The target is the putative regulatory protein GX164_00260 from Bacillota.

Target sequence: MKFINIGYNNMVAAERIVAVVGYDSAPAKRLAQDAKDDGRAIDATCGRRTRSVIITDSDHVILSAVSPESISARATGVSPDTADGDESSSPSQEKRE

Starting minibinder sequence: EFTKIYREGNKYLRIVMAFSKNNDLVFIGLNYIGLTEKEILETVSIVYEQLTLRVKVPVRVYADFRKREIIVEIDGARIPFLFKLPN

Predicted starting complex, target first:
């Protein structure tokens, strides 16, 4: 089983990802809101701007600050699994939390 | 699923795990700021306990203070989670 970094030490099982969509589309925003209303949403953005909505085969919807292109590349093994959370070292101070 | 979030002053801890209906691990997030070594080891224990309550495969969880990582080994996968120690 392979886990991929979707930002800030948030790891998802690659084989369980059904779809990755950009957050800026209306269907993606509705999916995210429906998941929040149903208690199925996992916020993996750590307070950063949401870039991706990840749908899993376990009925979870995960919000990530990593672009959908990067997530897809990591999930397929095309892109090296870059150090996670390194986009900024852990949010060590008052960032918008 | 399991969620623990703790924030006090400049300290922050977030542990999130989500499992499928078959108790397979789907998602795990570990975020920590300002934790001492003792608190890192406590985090290791929490992650281990929660994983072994659900998954049926071998699990190892440990801290590597040289690399400043918590390592989760589950079903042959190795998942590193970086941390910072206060100075």
């Amino acid at each position: 089983m392979k886990f991929i970094n979707i930002g800030y030490n948030n790891m998802v099982a690659a084989e369980r990802i059904v779809a990755v969509v950009g957050y800026d589309s209306a269907p993606a925003k509705r999916l995210a809101q429906d998941a929040k209303d149903d208690g199925r949403a996992i916020d993996a953005t750590c307070g950063r701007r949401t870039r991706s909505v990840i749908i899993t085969d376990s009925d979870h919807v995960i919000l990530s600050a990593v672009s959908p292109e990067s997530i897809s590349a990591r999930a397929t093994g095309v892109s090296p699994d870059t150090a996670d959370g390194d986009e900024s070292s852990s949010p060590s101070q008052e960032k918008r939390e | 699923e399991f969620t623990k979030i703790y924030r006090e002053g400049n300290k922050y801890l977030r542990i999130v795990m989500a499992f499928s209906k078959n108790n397979d691990l789907v998602f795990i997030g570990l975020n920590y700021i300002g934790l001492t070594e003792k608190e890192i080891l406590e985090t290791v224990s929490i992650v281990y306990e929660q994983l072994t309550l659900r998954v049926k495969v071998p699990v190892r969880v440990y801290a590597d203070f040289r690399k400043r990582e918590i390592i989760v080994e589950i079903d042959g996968a190795r998942i590193p989670f970086l941390f910072k120690l206060p100075n």

Nothing here has been measured: every structure and every effect on binding is a model's prediction.

The first mutant carries I28K. In the starting design, which serves as the initial baseline, I28 lies on the binder's third strand, rests against target F3 and pairs its backbone with that of target M11. The I28K variant is predicted to bind far worse and is set aside. The model cannot place it on the target with confidence. A likely reason is that lysine brings a charge to a nonpolar patch, just where the two backbones meet.

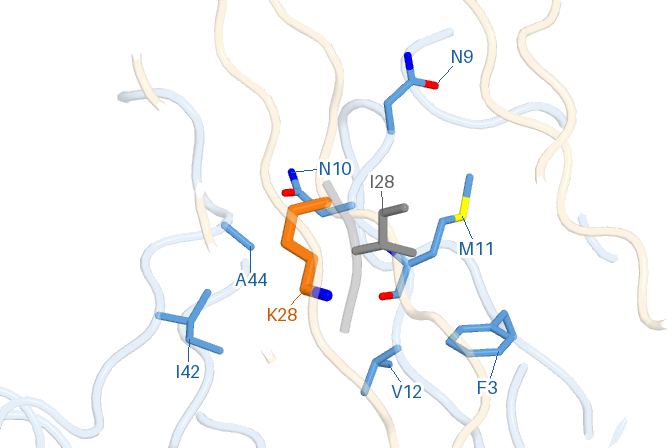
I28K laid onto the baseline pose near target F3, N9 to V12, I42 and A44, with the old side chain gray, the new one orange and target residues blue. These views use one predicted model apiece and draw its polar contacts as dashes; the description keeps to bonds found in a majority of the models.

The next mutant combines L25V and I79F. Binder L25, in a loop, touches target F3, while I79, on the sixth strand, touches target F3 and M11. Per the model, binding moves downward, and the baseline stands. Both new residues still reach F3, but F79 loses M11, which binder F27 now contacts. The patch may be sensitive to shape as well as hydrophobicity, though neither replacement can be blamed alone.

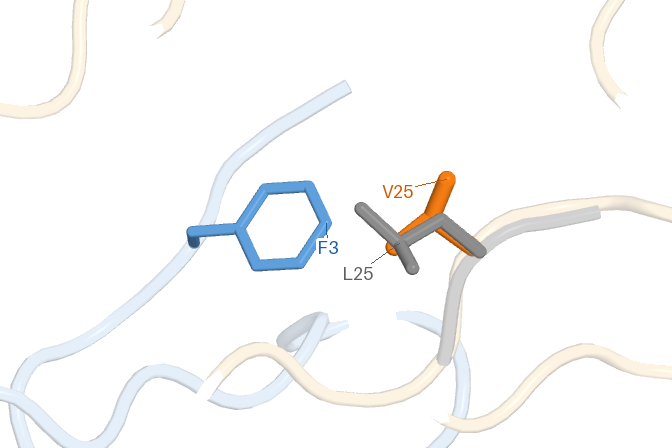
The L25V replacement beside target F3.

I33A shortens a third-strand residue that has no lasting contact with the target. After this replacement the binder is expected to match the baseline in affinity, and I33 is retained. Alanine makes no lasting contact either, which suggests that this part of the strand contributes little to recognition.

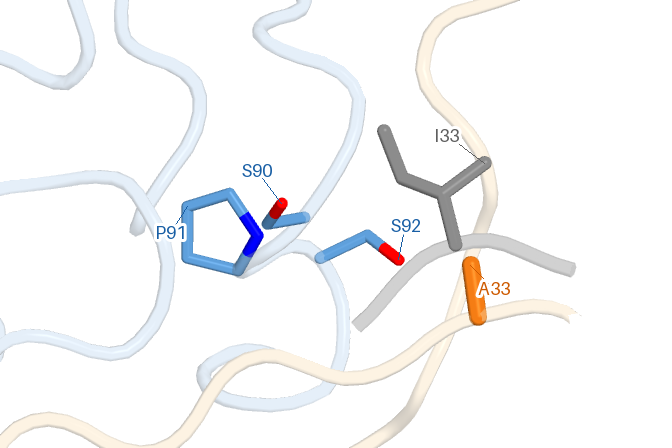
The I33A replacement, with target S90, P91 and S92.

F27N alters a third-strand residue whose ring lies against target N10, I42, A44 and I62. The mutant is predicted to bind far worse and is dropped. Asparagine keeps I42 and I62 and hydrogen-bonds to the backbone of target M11, but loses N10 and A44; elsewhere, binder A77 meets target F3. The added hydrogen bond apparently cannot repay the loss of a broad nonpolar surface.

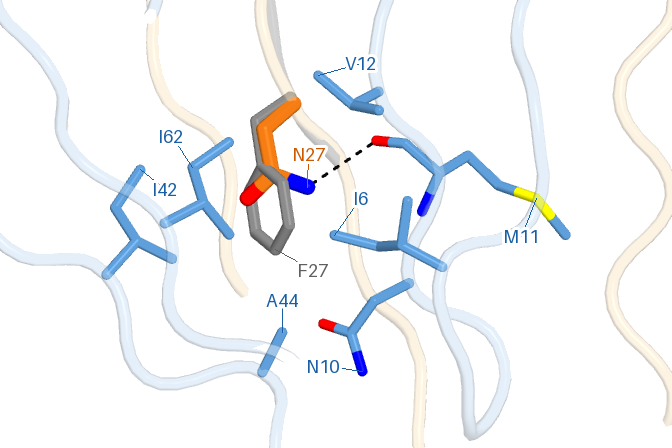
F27N among target I6, N10, M11, V12, I42, A44 and I62.

D24W and N31Q are made together. Binder loop residue D24 forms a salt bridge with target R16, and N31, on the third strand, hydrogen-bonds to the backbone of target Y8. Modelled binding moves upward, and this mutant becomes the baseline. W24 gives up the salt bridge and lies against target M1 and R16. Q31 keeps the Y8 bond, adds bonds to target N10 and the N9 backbone, and touches target C46, while binder R14 loses its own bond to N10. Glutamine's extra methylene plausibly carries the amide within reach of more partners, but its share of the gain cannot be separated from tryptophan's.

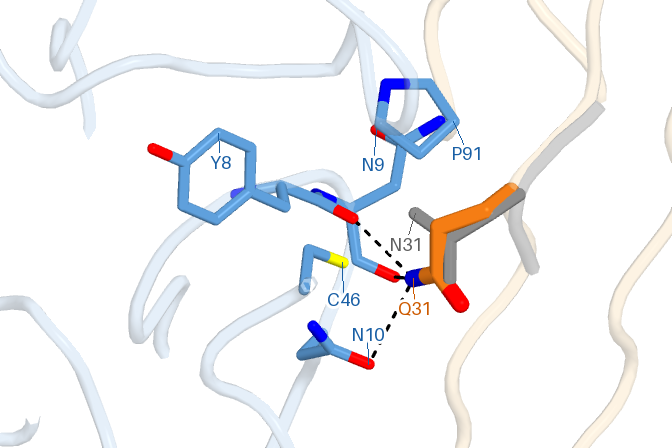
N31Q with target Y8, N9, N10, C46 and P91.

Q31Y exchanges that glutamine, with its bonds to target Y8, N9 and N10, for an aromatic residue. The binder is expected to lose affinity relative to the baseline, so Q31 stays. Tyrosine rests on target Y8 and C46 but makes none of the hydrogen bonds. Although binder R14 regains target N10 and binder I28 gains contact with target F3, the result suggests that the amide suits this target loop better than a ring does.

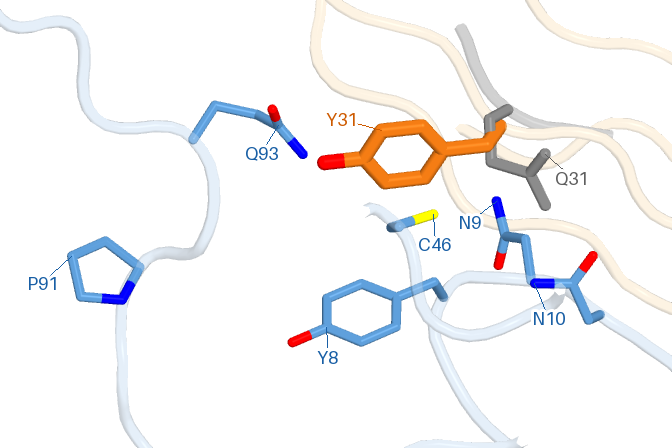
Q31Y near target Y8, N9, N10 and C46.

Another mutant pairs F27S with F81L. Binder F27 covers target N10, I42, A44 and I62, and F81, on the sixth strand, lies against target N9 and M11. This variant binds far worse in the prediction and is not kept. Serine touches only target V12, leucine keeps only N9, and binder Q31 loses its bond to the N9 backbone. Removing the ring at 27 could explain much of the loss, as F27N suggests, leaving the cost of F81L uncertain.

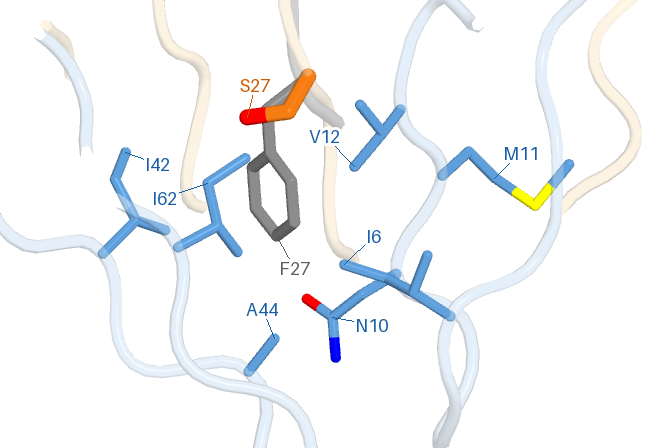
F27S amid target I6, N10, M11, V12, I42, A44 and I62.

R14Y replaces an arginine on the binder's second strand that hydrogen-bonds to the backbone of target D43. Computed binding falls below the baseline, and arginine is retained. Tyrosine only grazes target N10 and D43. Binder Q31 also loses its contacts with target N9, N10 and C46, despite some new packing at target Y8 and F3. Arginine probably offers both a long-reaching hydrogen-bond donor and support for the neighbouring polar contacts.

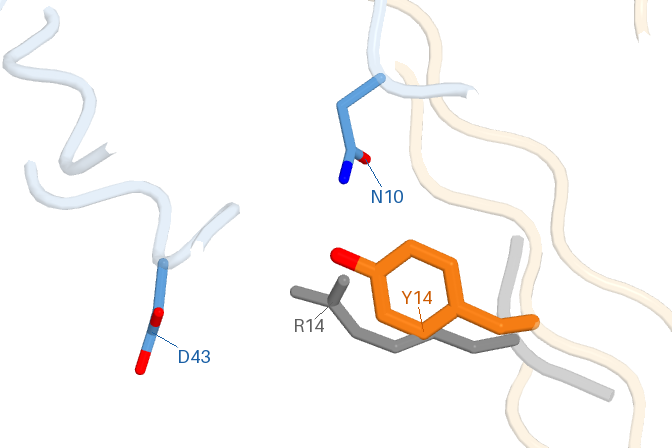
R14Y alongside target N10 and D43.

G29Q and A77Y both add bulk to the binder. G29, on the third strand, lightly brushes target N9 and N10, and A77, on the sixth, touches target F3. A large loss of affinity is predicted, and neither replacement is carried forward. No reliable bound arrangement emerges, so the contacts cannot identify the cause. Crowding at either site is plausible.

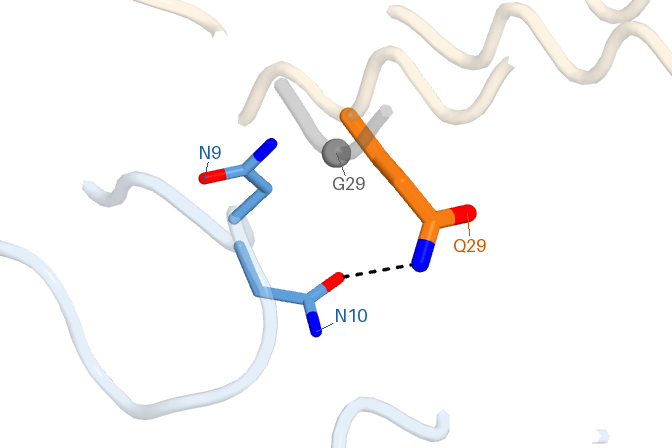
G29Q next to target N9 and N10.

L30K changes a third-strand residue that hydrogen-bonds to target N9 through its backbone. The mutant is predicted to bind far worse, leaving the baseline unchanged. The model finds no dependable placement for it. Lysine has the same backbone groups, so the leucine side chain may matter indirectly, perhaps by holding the strand in position through nonpolar packing.

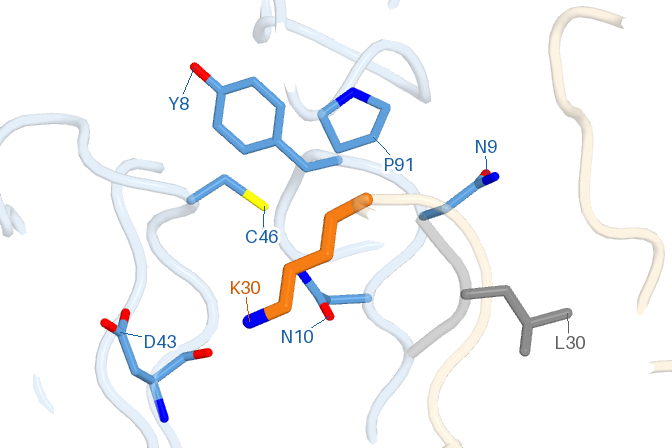
L30K laid onto the baseline pose, near target Y8, N9, N10, D43 and C46.

E1S alters the binder's amino terminus, where glutamate makes only glancing contact with target G39, I42 and H60. Per the model, binding rises, and the mutant becomes the baseline, now carrying S1, W24 and Q31. Serine merely skims H60, so the contacts do not explain the gain. Removing a charge beside the partly nonpolar site may help.

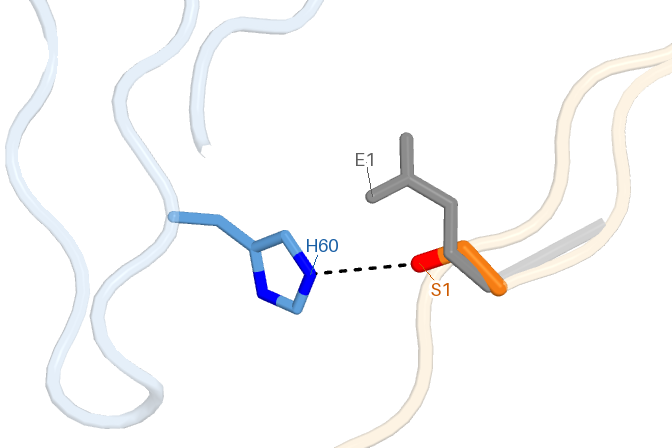
E1S near target H60, with the previous binder laid onto the new pose.

I28M and V44L are both conservative replacements. In this baseline binder I28 pairs its backbone with target M11, while V44, in the binder's first helix, has no persistent target contact. The binder is expected to show lower affinity, and both replacements are dropped. M28 preserves the backbone bond and L44 stays out of the interface, so the contacts offer no explanation. Isoleucine's preference for strands, or packing within the binder, could be involved.

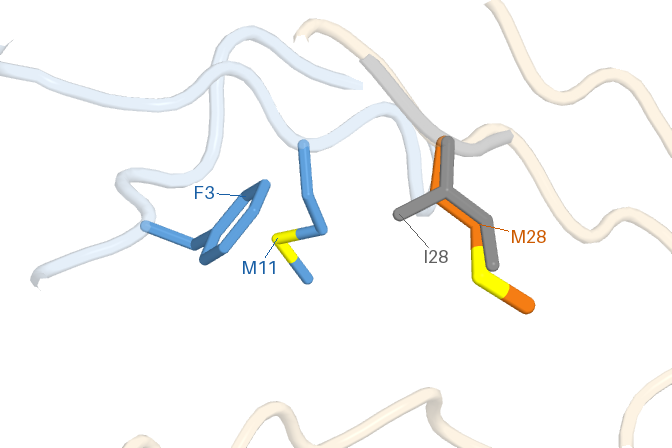
I28M with target F3 and M11.

L25K and D75F change two binder loop residues: L25 rests on target F3, and D75 scarcely reaches target M1. The variant is predicted to bind far worse and is discarded. Its position on the target is left unresolved. As with I28K, a charge near F3 is a plausible cause, although D75F may contribute.

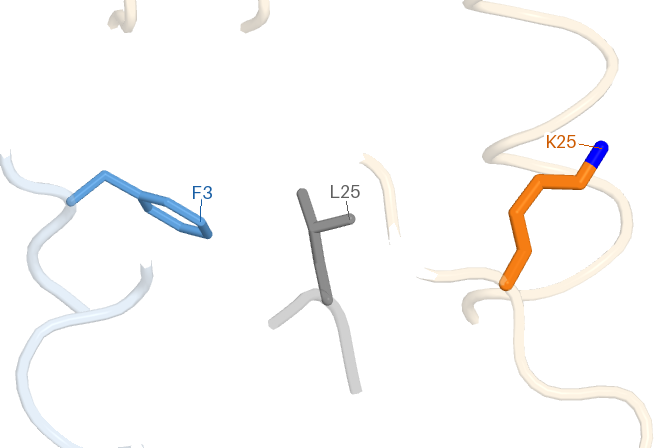
L25K laid onto the baseline pose beside target F3.

L82T affects a sixth-strand residue whose backbone hydrogen-bonds to target N9. Modelled binding moves neither up nor down, and L82 stays. The binder shifts on the target, yet threonine keeps the bond, as seems reasonable for a contact made by the main chain. The contrast with L30K shows that such a contact does not by itself guarantee tolerance.

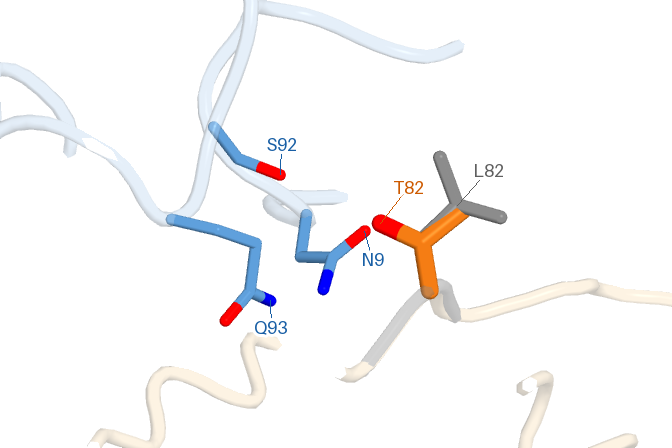
L82T with target N9, S92 and Q93, the baseline binder laid onto the new pose.

Y62T removes a ring from the binder's fourth strand, at a position with no sustained target contact. Predicted affinity is on a par with the baseline, which is kept. The pose shifts, but threonine also stays clear of the target, so the ring is probably unnecessary for recognition.

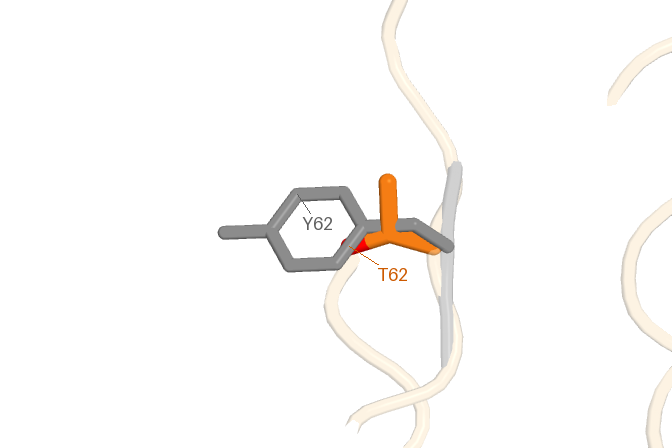
Y62T with the baseline binder laid onto the new pose and no target residue near enough to draw.

S20D is combined with Y32M. Binder S20, in a loop, lies at the edge of contact with target S58, and Y32, on the third strand, just brushes target N9. This mutant is predicted to bind better and becomes the baseline. D20 forms a salt bridge with target R16, which binder W24 no longer touches, while M32 remains marginal. Binder F27 gains contact with target M11, and I28 with target F3. Giving R16 an acidic partner again is the most evident explanation, though the two replacements are not tested separately.

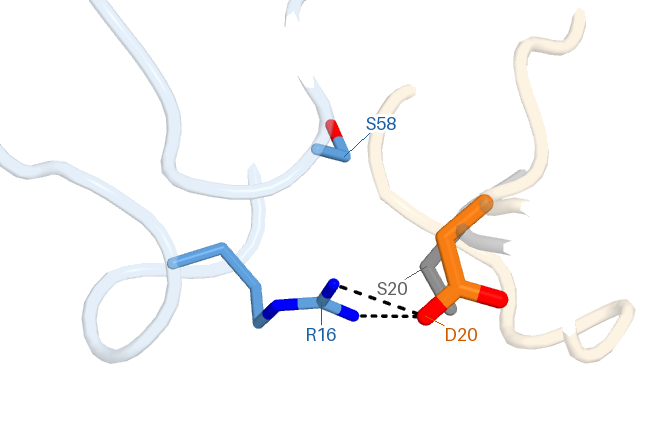
S20D with target R16 and S58.

Q31R and F81W enlarge two interface residues. Binder Q31 now bonds to target N10 and the Y8 backbone and touches C46, while binder F81 lies against target N9 and M11. Computed binding drops steeply, and the baseline holds. Arginine keeps only the C46 contact. Tryptophan retains its packing and bonds to the N9 backbone, but binder L30 and L82 each lose a bond to N9, and F27 loses M11. Either larger residue might disturb the close fit around this target loop.

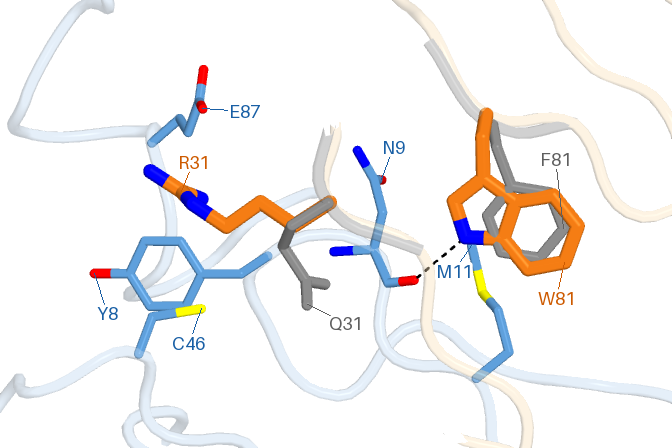
Q31R and F81W near target Y8, N9, M11 and C46, with the baseline binder laid onto the new pose.

R14K and Q31V shorten two polar side chains. Binder R14 bonds to the backbone of target D43, and Q31 engages target Y8, N10 and C46. The binder is expected to lose affinity, and the pair is not adopted. Lysine hardly reaches D43, and valine only skims Y8 and C46. The lost hydrogen bonds are the likely cause, in keeping with the single replacements R14Y and Q31Y.

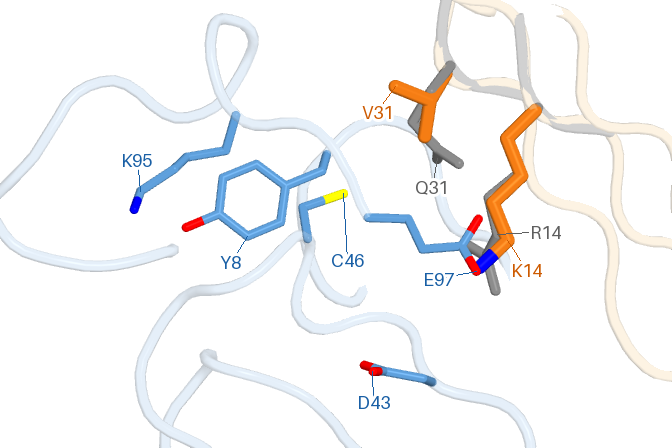
R14K and Q31V near target Y8, D43 and C46, with the baseline binder laid onto the new pose.

The best design overall carries E1S, S20D, D24W, N31Q and Y32M. It is predicted to bind far better than the starting design, and its interface is modelled with confidence.

Its sequence: SFTKIYREGNKYLRIVMAFDKNNWLVFIGLQMIGLTEKEILETVSIVYEQLTLRVKVPVRVYADFRKREIIVEIDGARIPFLFKLPN

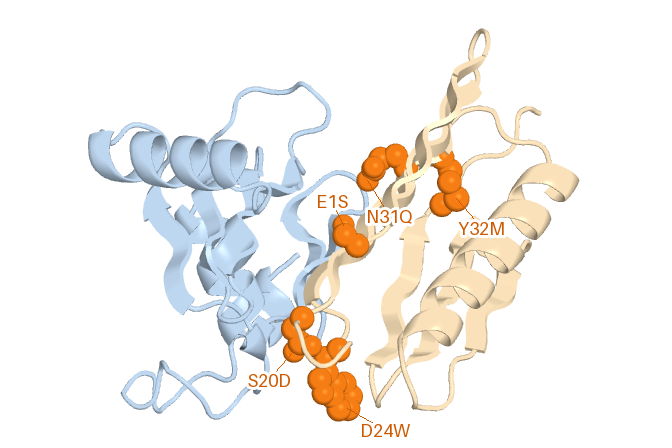
The whole final complex, with the target pale blue, the binder pale orange and the side chains that differ from the start as orange spheres.

The predictions favor a binder that lays a strand along the target, with the backbones of V26, I28 and L30 bonded to target A13, M11 and N9, and that surrounds this pairing with nonpolar side chains. Position 27 is best served by phenylalanine over target I42, A44 and I62. Binder L25, I28, A77 and I79 gather around target F3, F81 covers target N9 and M11, and A18 meets target H60. Shape appears to count, since even the mutants with hydrophobic exchanges near F3 fall behind.

At the polar margins, the model prefers glutamine at binder position 31 for target Y8 and N10, and arginine at 14 for the backbone of target D43. Serine is preferred to glutamate at position 1. Aspartate at 20, facing target R16, is favored together with M32, just as W24 is supported only in company with Q31. Binder positions 33, 62 and 82 tolerate the smaller residues tried there.

The predictions argue against lysine at binder positions 28 and 30, a small polar residue at 27, and side chains that forfeit the hydrogen bonds at 14 or 31. On the less direct evidence of paired replacements, they also discourage a charge at 25 and added bulk at 29 or 77.